Fitting a nanobody to a helical patch on Cas2

The site on the CRISPR-associated protein Cas2, from an unclassified gammaproteobacterium, poses a problem of mixed chemistry. Alanine, leucine and valine lie among glutamines and charged residues on a largely helical surface, so a binder has to cover nonpolar atoms while leaving polar groups access to water or a partner. The structures and outcomes here all come from model predictions, and none has been measured.

Target sequence: MKYAVVINLDYSSHPQALLGRLWQDIKHGMEEAGFARDGRCFTIQLPREQACALARSVMEQLAAQSEYHAHHIHSYLKDFYGYDVSATTNLLVAPLDGIVVRQERED

Starting nanobody: QVQLQESGGGLVQAGGSLRLSCKASGITSGLLLYTWYRQAPGKERELVALIYGERLTYTVDSVKGRFTISRDNVQNTVYLEMNNLKPEDTAVYYCNAFDSVTFRNYWGQGTQVTVSS

Computed backbone of the complex, before any changes:
């Protein structure tokens, strides 16, 4: 099972220099926790609950650092969400003729 | 190839403490992620805490500050220290290990924790 976590910073509302440092710390923390990165998307071979808990632990660890302690680190985030990659459709692969595949959300 | 054995459960009064253990045996080199789950009667199994590597941990809000997860790599054992126990903590506690090499999950048989009021 493969899970994705998307992290986007709110560059429209905060100084770029400040968010640049935070982004480097996020990249490092997520990769140290075993996530593979493609841009702002971090993937890992784990079920939803474990992947989400692990990503939250990275953010909690960052929030505890002195540089970020006096700030609400989540206020710098535009997006912090996850989805199940195994339920996605690869549009580079042709669909079966006459068949429509309906994806269902995993709860 | 991997076996997990939970221990340390039992009956305890509210406000008390227990330490659960999860000992891993077999081919354990790929086991970086351990997770404690619990399941109360009539409820779904829920994640309680996890540890990745040596120091990256997470506990859910309902037990944050009361439960601590840790590991001993020499003993291949993961612990869940449970303090200030409450009746709502009553459940069967399960250890899960995820093998990052084989992508397999391993489960223990569970250990019962009962907290009386």
């Amino acid at each position: 099972m493969k899970y994705a976590v998307v992290i986007n910073l709110d560059y429209s509302s905060h100084p770029q220099a400040l968010l640049g440092r935070l982004w480097q710390d996020i990249k490092h923390g997520m990769e140290e926790a075993g996530f593979a990165r493609d841009g702002r998307c971090f993937t890992i071979q784990l079920p939803r609950e474990q992947a989400c808990a692990l990503a939250r632990s990275v953010m909690e660890q960052l929030a505890a650092q002195s540089e970020y302690h006096a700030h609400h680190i989540h206020s710098y985030l535009k997006d912090f969400y996850g989805y199940d990659v195994s339920a996605t459709t690869n549009l580079l692969v042709a669909p079966l003729d006459g068949i429509v595949v309906r994806q269902e959300r995993e709860d | 190839q991997v076996q997990l054995q939970e221990s340390g459960g039992g009956l305890v009064q509210a406000g008390g403490s227990l330490r659960l253990s999860c000992k891993a045996s077999g081919i354990t080199s790929g086991l970086l992620l351990y997770t404690w789950y619990r399941q109360a009667p009539g409820k779904e199994r829920e994640l309680v805490a996890l540890i990745y590597g040596e120091r990256l941990t997470y506990t859910v809000d309902s037990v944050k500050g009361r439960f601590t997860i840790s590991r001993d790599n020499v003993q291949n054992t993961v612990y869940l220290e449970m303090n200030n126990l409450k009746p709502e903590d009553t459940a069967v506690y399960y250890c899960n290990a995820f093998d990052s090499v084989t992508f397999r999950n391993y489960w223990g048989q569970g250990t019962q924790v009962t907290v009386s009021s």

Numbering runs sequentially along each chain, without an antibody scheme. Each variant is built on, and compared with, the best design so far, called the working design.

Changing binder arginine 55 to serine and phenylalanine 98 to arginine is expected to help. Position 55, in CDR2, only grazes target Gln61 with either side chain. In CDR3, Arg98 lies against target Leu46 as the phenylalanine does, and adds a hydrogen bond to the backbone of target Gln45. A long stem with a polar tip plausibly suits this loop, though the gain cannot be assigned to either mutation alone. Both enter the working design.

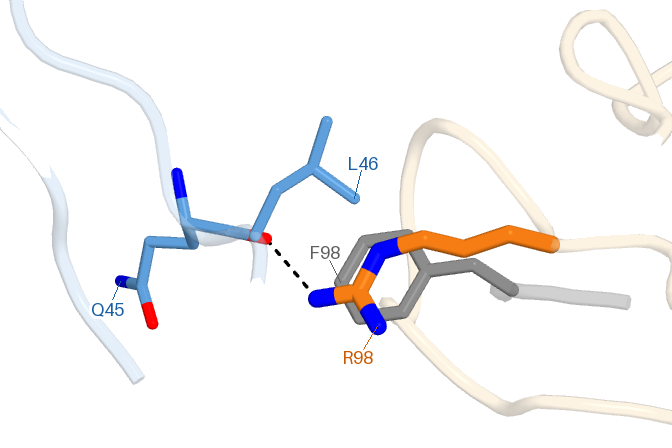
Phenylalanine 98 to arginine beside target Gln45 and Leu46, with the old side chain gray, the new one orange and the target's residues blue. Only one of the repeated predictions is pictured each time, with dashes for its possible hydrogen bonds; the text goes by what most predictions agree on, which may be fewer bonds.

In CDR1, leucine 33 to methionine is expected to hurt. Methionine keeps the contact with target Leu46 and also reaches Gln50, but binder Leu50 loses its packing against target Ala53. The longer side chain may shift the neighboring fit, and Leu33 stays.

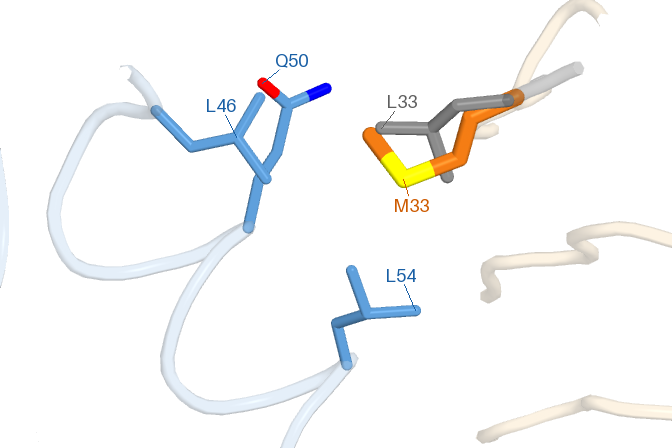
Leucine 33 to methionine, with target Leu46, Gln50 and Leu54.

Mutating tyrosine 58 to aspartate, in CDR2, is expected to hurt badly. The tyrosine lies across target Ala53, Arg56, Ser57 and Glu60, whereas the variant cannot be placed reliably on Cas2. Loss of the ring is a likely cause, perhaps compounded by a negative charge near Glu60.

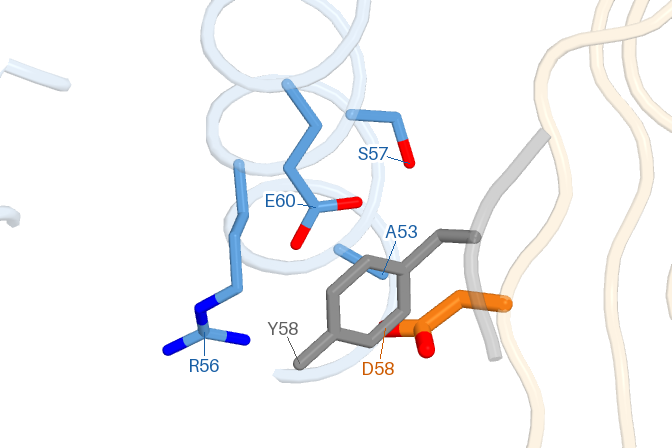
Tyrosine 58 to aspartate, with target Ala53, Arg56, Ser57 and Glu60.

A variant with tyrosine 58 to serine is expected to hurt. Of the helical stretch that tyrosine covers, serine touches only target Ala53. A small hydroxyl-bearing residue seems a poor substitute for a broad ring.

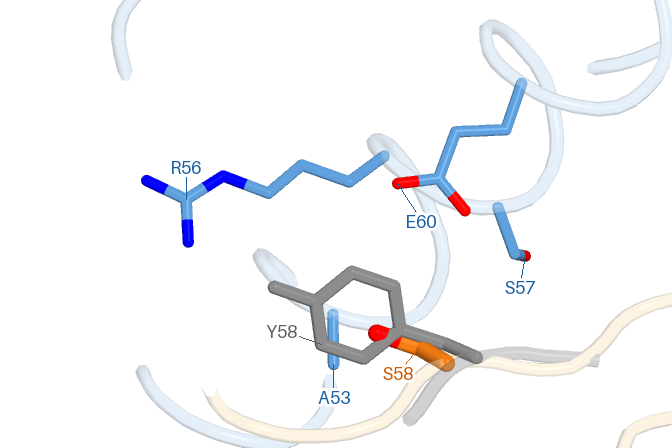
Tyrosine 58 to serine beside target Ala53, Arg56, Ser57 and Glu60.

Elsewhere in CDR2, tyrosine 52 to glycine is expected to hurt greatly. Tyr52 rests on target Ala33 and Leu54, while glycine makes no lasting contact. The mutation probably uncovers this nonpolar patch and may also loosen the binder's loop.

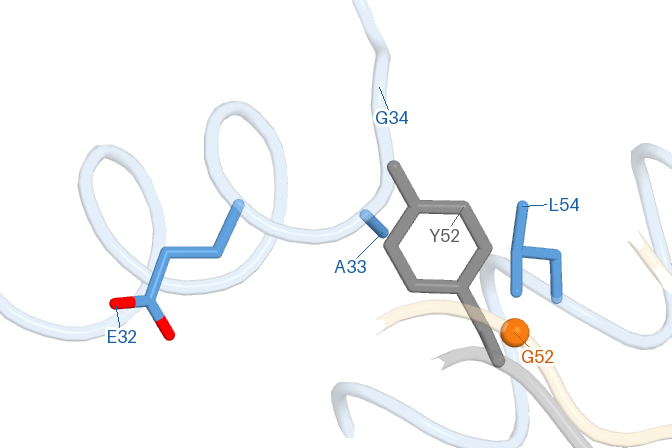
Tyrosine 52 to glycine, with target Glu32, Ala33, Gly34 and Leu54.

Changing tyrosine 58 to phenylalanine is expected to make little difference. The ring still meets target Ala53, Arg56 and Glu60, although the Ser57 contact drops out. This suggests that the aromatic surface matters more than the hydroxyl. The working design keeps tyrosine.

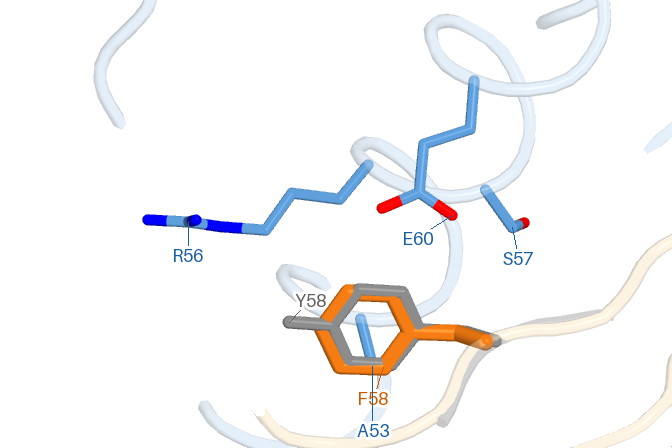
Tyrosine 58 to phenylalanine near target Ala53, Arg56, Ser57 and Glu60.

The CDR1 mutation threonine 35 to glutamine is expected to hurt severely. Thr35 forms a hydrogen bond with target Gln50, and no dependable binding arrangement emerges for the variant. Glutamine can form hydrogen bonds too, so the trouble may be its length, in a space where a short side chain already reaches its partner.

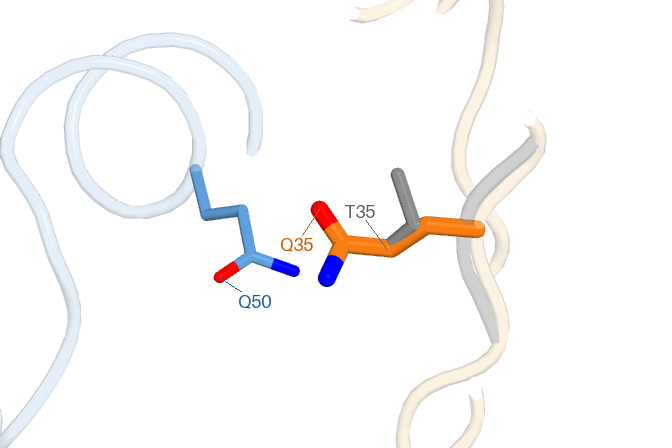
Threonine 35 to glutamine near target Gln50, with the variant laid onto the earlier design's pose.

Together, leucine 33 to tryptophan and leucine 50 to asparagine are expected to hurt badly. In the working design, Leu33 touches target Leu46, and Leu50 of CDR2 covers target Ala53 and Leu54. The variant's position on the target is uncertain. Crowding by tryptophan or a polar amide facing nonpolar residues could be responsible, and the pairing does not distinguish them.

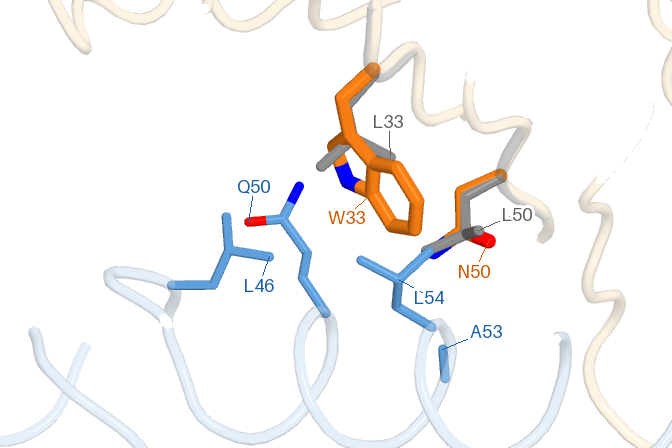
Leucine 33 to tryptophan and leucine 50 to asparagine, overlaid on the earlier pose, with target Leu46, Gln50, Ala53 and Leu54.

Mutating tyrosine 52 to isoleucine is expected to hurt greatly. Tyrosine's contacts with target Ala33 and Leu54 give way to a complex too uncertain to read. Taken with the glycine result, this suggests that the patch needs the reach or flat shape of the ring, and that nonpolar character alone is insufficient.

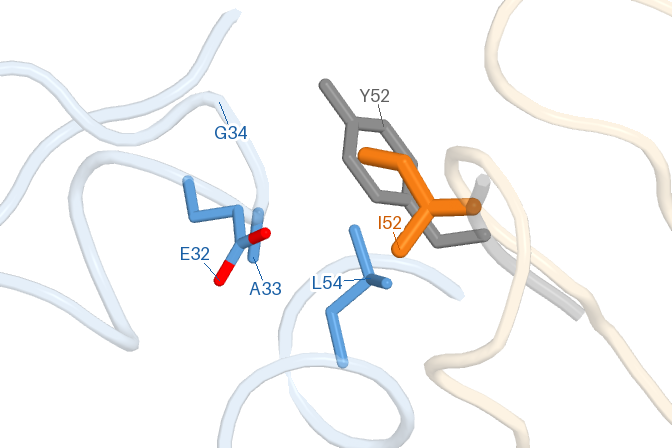
Tyrosine 52 to isoleucine beside target Glu32, Ala33, Gly34 and Leu54.

Combining leucine 50 to lysine with tyrosine 58 to arginine is expected to hurt severely. The original residues cover the target helix at Ala53, Leu54, Arg56, Ser57 and Glu60, and the variant has no trustworthy placement. Positive charges may be costly to bury on this partly nonpolar face, but each mutation's share is unknown.

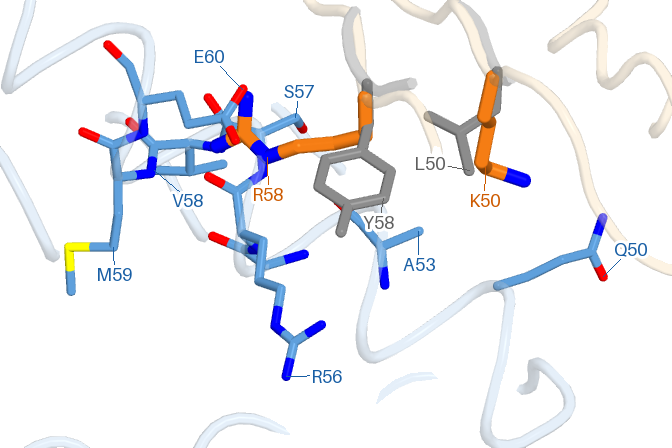
Leucine 50 to lysine and tyrosine 58 to arginine, overlaid on the earlier pose, with target residues including Gln50, Ala53, Arg56, Ser57 and Glu60.

In CDR2, leucine 56 to isoleucine is expected to hurt. Leucine sits against target Leu54, Ser57, Val58 and Gln61, while isoleucine contacts Glu32 and Ala33 instead. Backbone hydrogen bonds appear between binder Ser55 and target Gln61, and between binder Thr57 and target Ser57, without making up the difference. Branching closer to the backbone may rearrange the loop and pull the side chain from its seat.

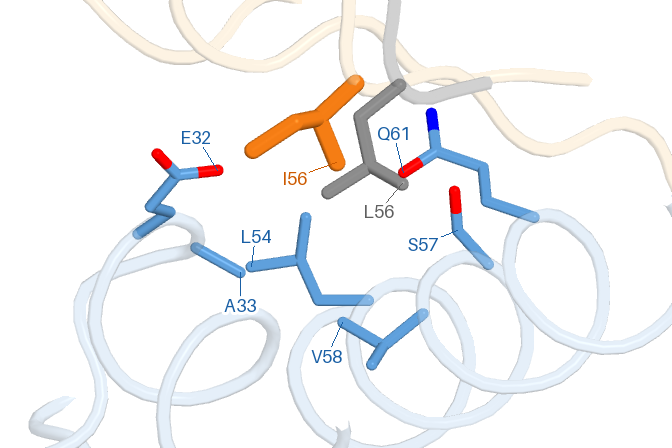
Leucine 56 to isoleucine, with target Glu32, Ala33, Leu54, Ser57, Val58 and Gln61.

The pairing of tyrosine 52 to serine and serine 55 to glycine is expected to hurt badly. Ser52 merely brushes target Leu54, where tyrosine covers both Ala33 and Leu54, and position 55 loses its faint contact with target Gln61. Loss of the ring would fit the other results at position 52, although a more flexible loop may contribute.

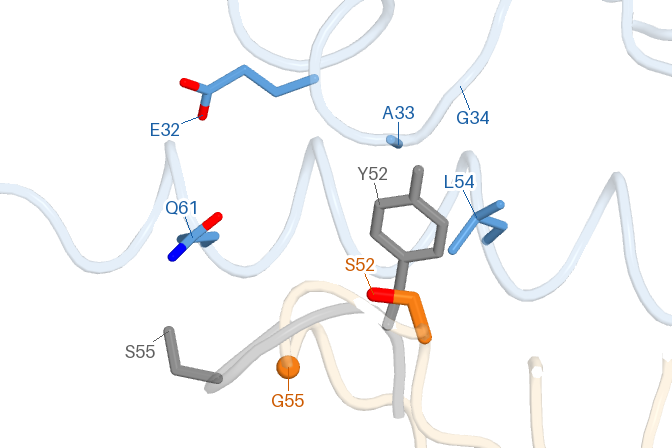
Tyrosine 52 to serine and serine 55 to glycine, with target Glu32, Ala33, Gly34, Leu54 and Gln61.

In CDR3, asparagine 96 to leucine with arginine 98 to leucine is expected to hurt greatly. Asn96 lightly touches target Gln50, while Arg98 bonds to the target backbone at Gln45 and leans on Leu46. The variant yields no reliable complex. Leucine side chains cannot partner these polar groups, which is a possible explanation, but neither mutation is isolated.

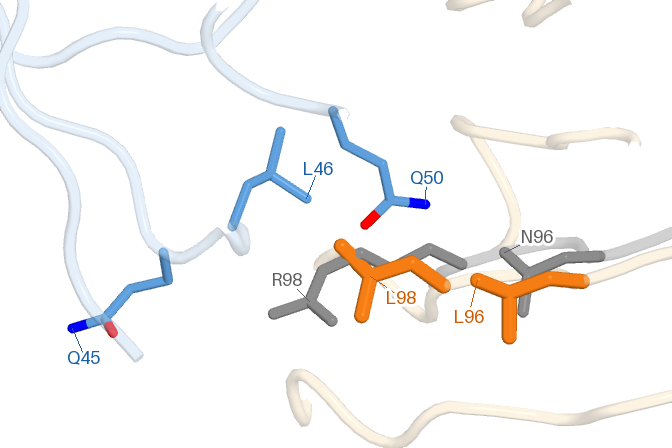
Asparagine 96 to leucine and arginine 98 to leucine, with target Gln45, Leu46 and Gln50.

On its own, tyrosine 58 to arginine is expected to hurt severely. Arginine retains contact with target Ala53 and Arg56 and forms a salt bridge with Glu60, but loses Ser57 and brings its positive charge close to that of Arg56. The salt bridge apparently cannot repay the repulsion and the missing ring.

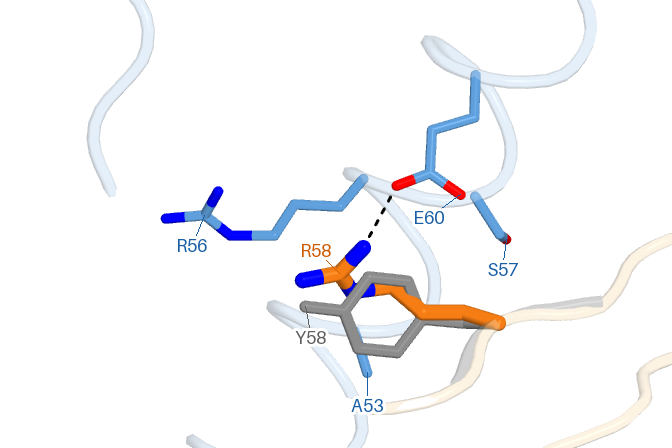
Tyrosine 58 to arginine among target Ala53, Arg56, Ser57 and Glu60.

Changing asparagine 96 to isoleucine is expected to hurt. The light contact with target Gln50 disappears, and nothing steady replaces it. So small a loss does not fully explain the result, though Asn96 hydrogen-bonds to Gln50 in the starting design, hinting that a polar group is useful here.

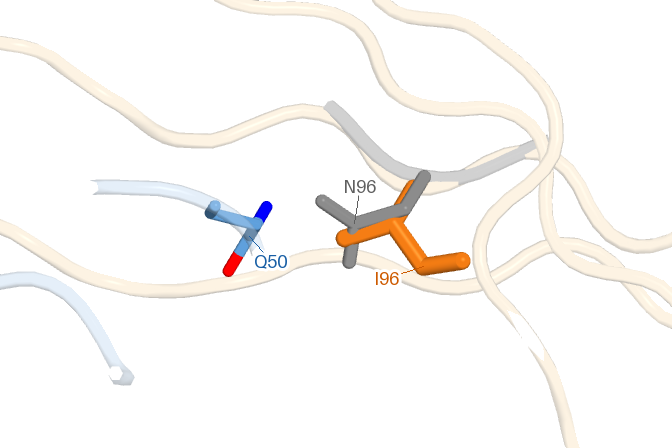
Asparagine 96 to isoleucine beside target Gln50.

The CDR3 mutation asparagine 105 to phenylalanine is expected to help. Asparagine has no consistent contact with Cas2, whereas the ring settles against target Leu46, Pro47 and Gln50. The likely benefit is new nonpolar packing where the target's loop runs into the helix. Phe105 joins the working design.

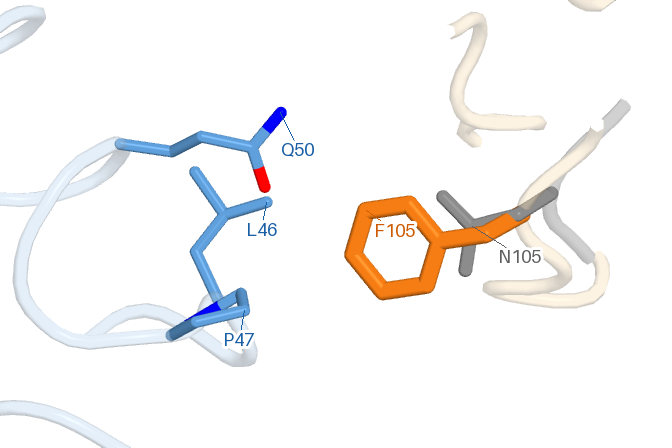
Asparagine 105 to phenylalanine, with target Leu46, Pro47 and Gln50.

Mutating arginine 98 to histidine is expected to be roughly neutral. Histidine keeps the packing against target Leu46 but lacks the hydrogen bond to the Gln45 backbone. That bond therefore seems dispensable, at least with binder Phe105 present. Arg98 stays.

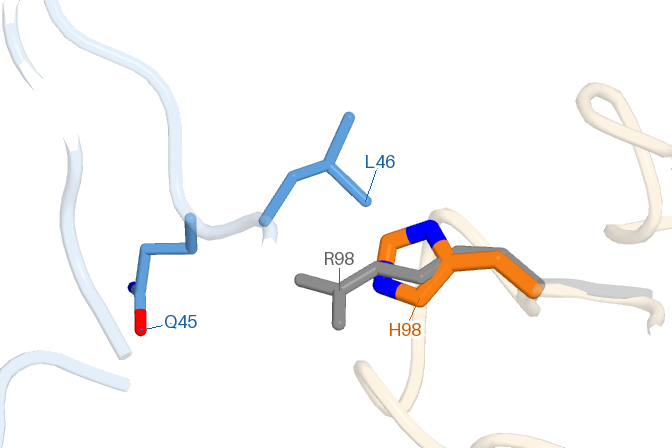
Arginine 98 to histidine beside target Gln45 and Leu46.

The best design overall carries arginine 55 to serine, phenylalanine 98 to arginine and asparagine 105 to phenylalanine. Together they are expected to help greatly relative to the start, although confidence in the modelled interface is only moderate.

Final nanobody: QVQLQESGGGLVQAGGSLRLSCKASGITSGLLLYTWYRQAPGKERELVALIYGESLTYTVDSVKGRFTISRDNVQNTVYLEMNNLKPEDTAVYYCNARDSVTFRFYWGQGTQVTVSS

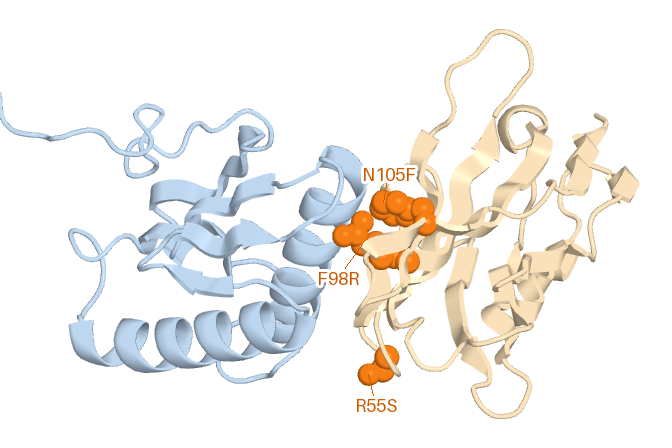
The whole final complex, with Cas2 pale blue, the nanobody pale orange and the side chains that differ from the start as orange spheres.

The predictions favor a binder that covers the helical face of Cas2 with rings and leucines. In CDR2, that means tyrosine at 52 over target Ala33 and Leu54, and tyrosine or phenylalanine at 58 across target Ala53, Arg56 and Glu60. Leucine is preferred to isoleucine at 56, and to methionine at 33 in CDR1. Binder Leu50 covers target Ala53 and Leu54, though it is never varied alone. The framework contributes as well, untested by mutation: Tyr37 meets target Gln50, Leu47 meets target Glu49, Gln50 and Ala53, and Lys64 forms a salt bridge with target Glu60.

Around target Gln50, the predictions favor short polar partners, binder Thr35 and Asn96. Near target Leu46 and Pro47, they favor phenylalanine at 105 and accept arginine or histidine at 98. They disfavor removing the ring at 52 or 58, placing a charge at 58, lengthening 35 to glutamine and making 96 nonpolar. An added hydrogen bond or salt bridge is not predicted to pay off where it costs well-fitted packing.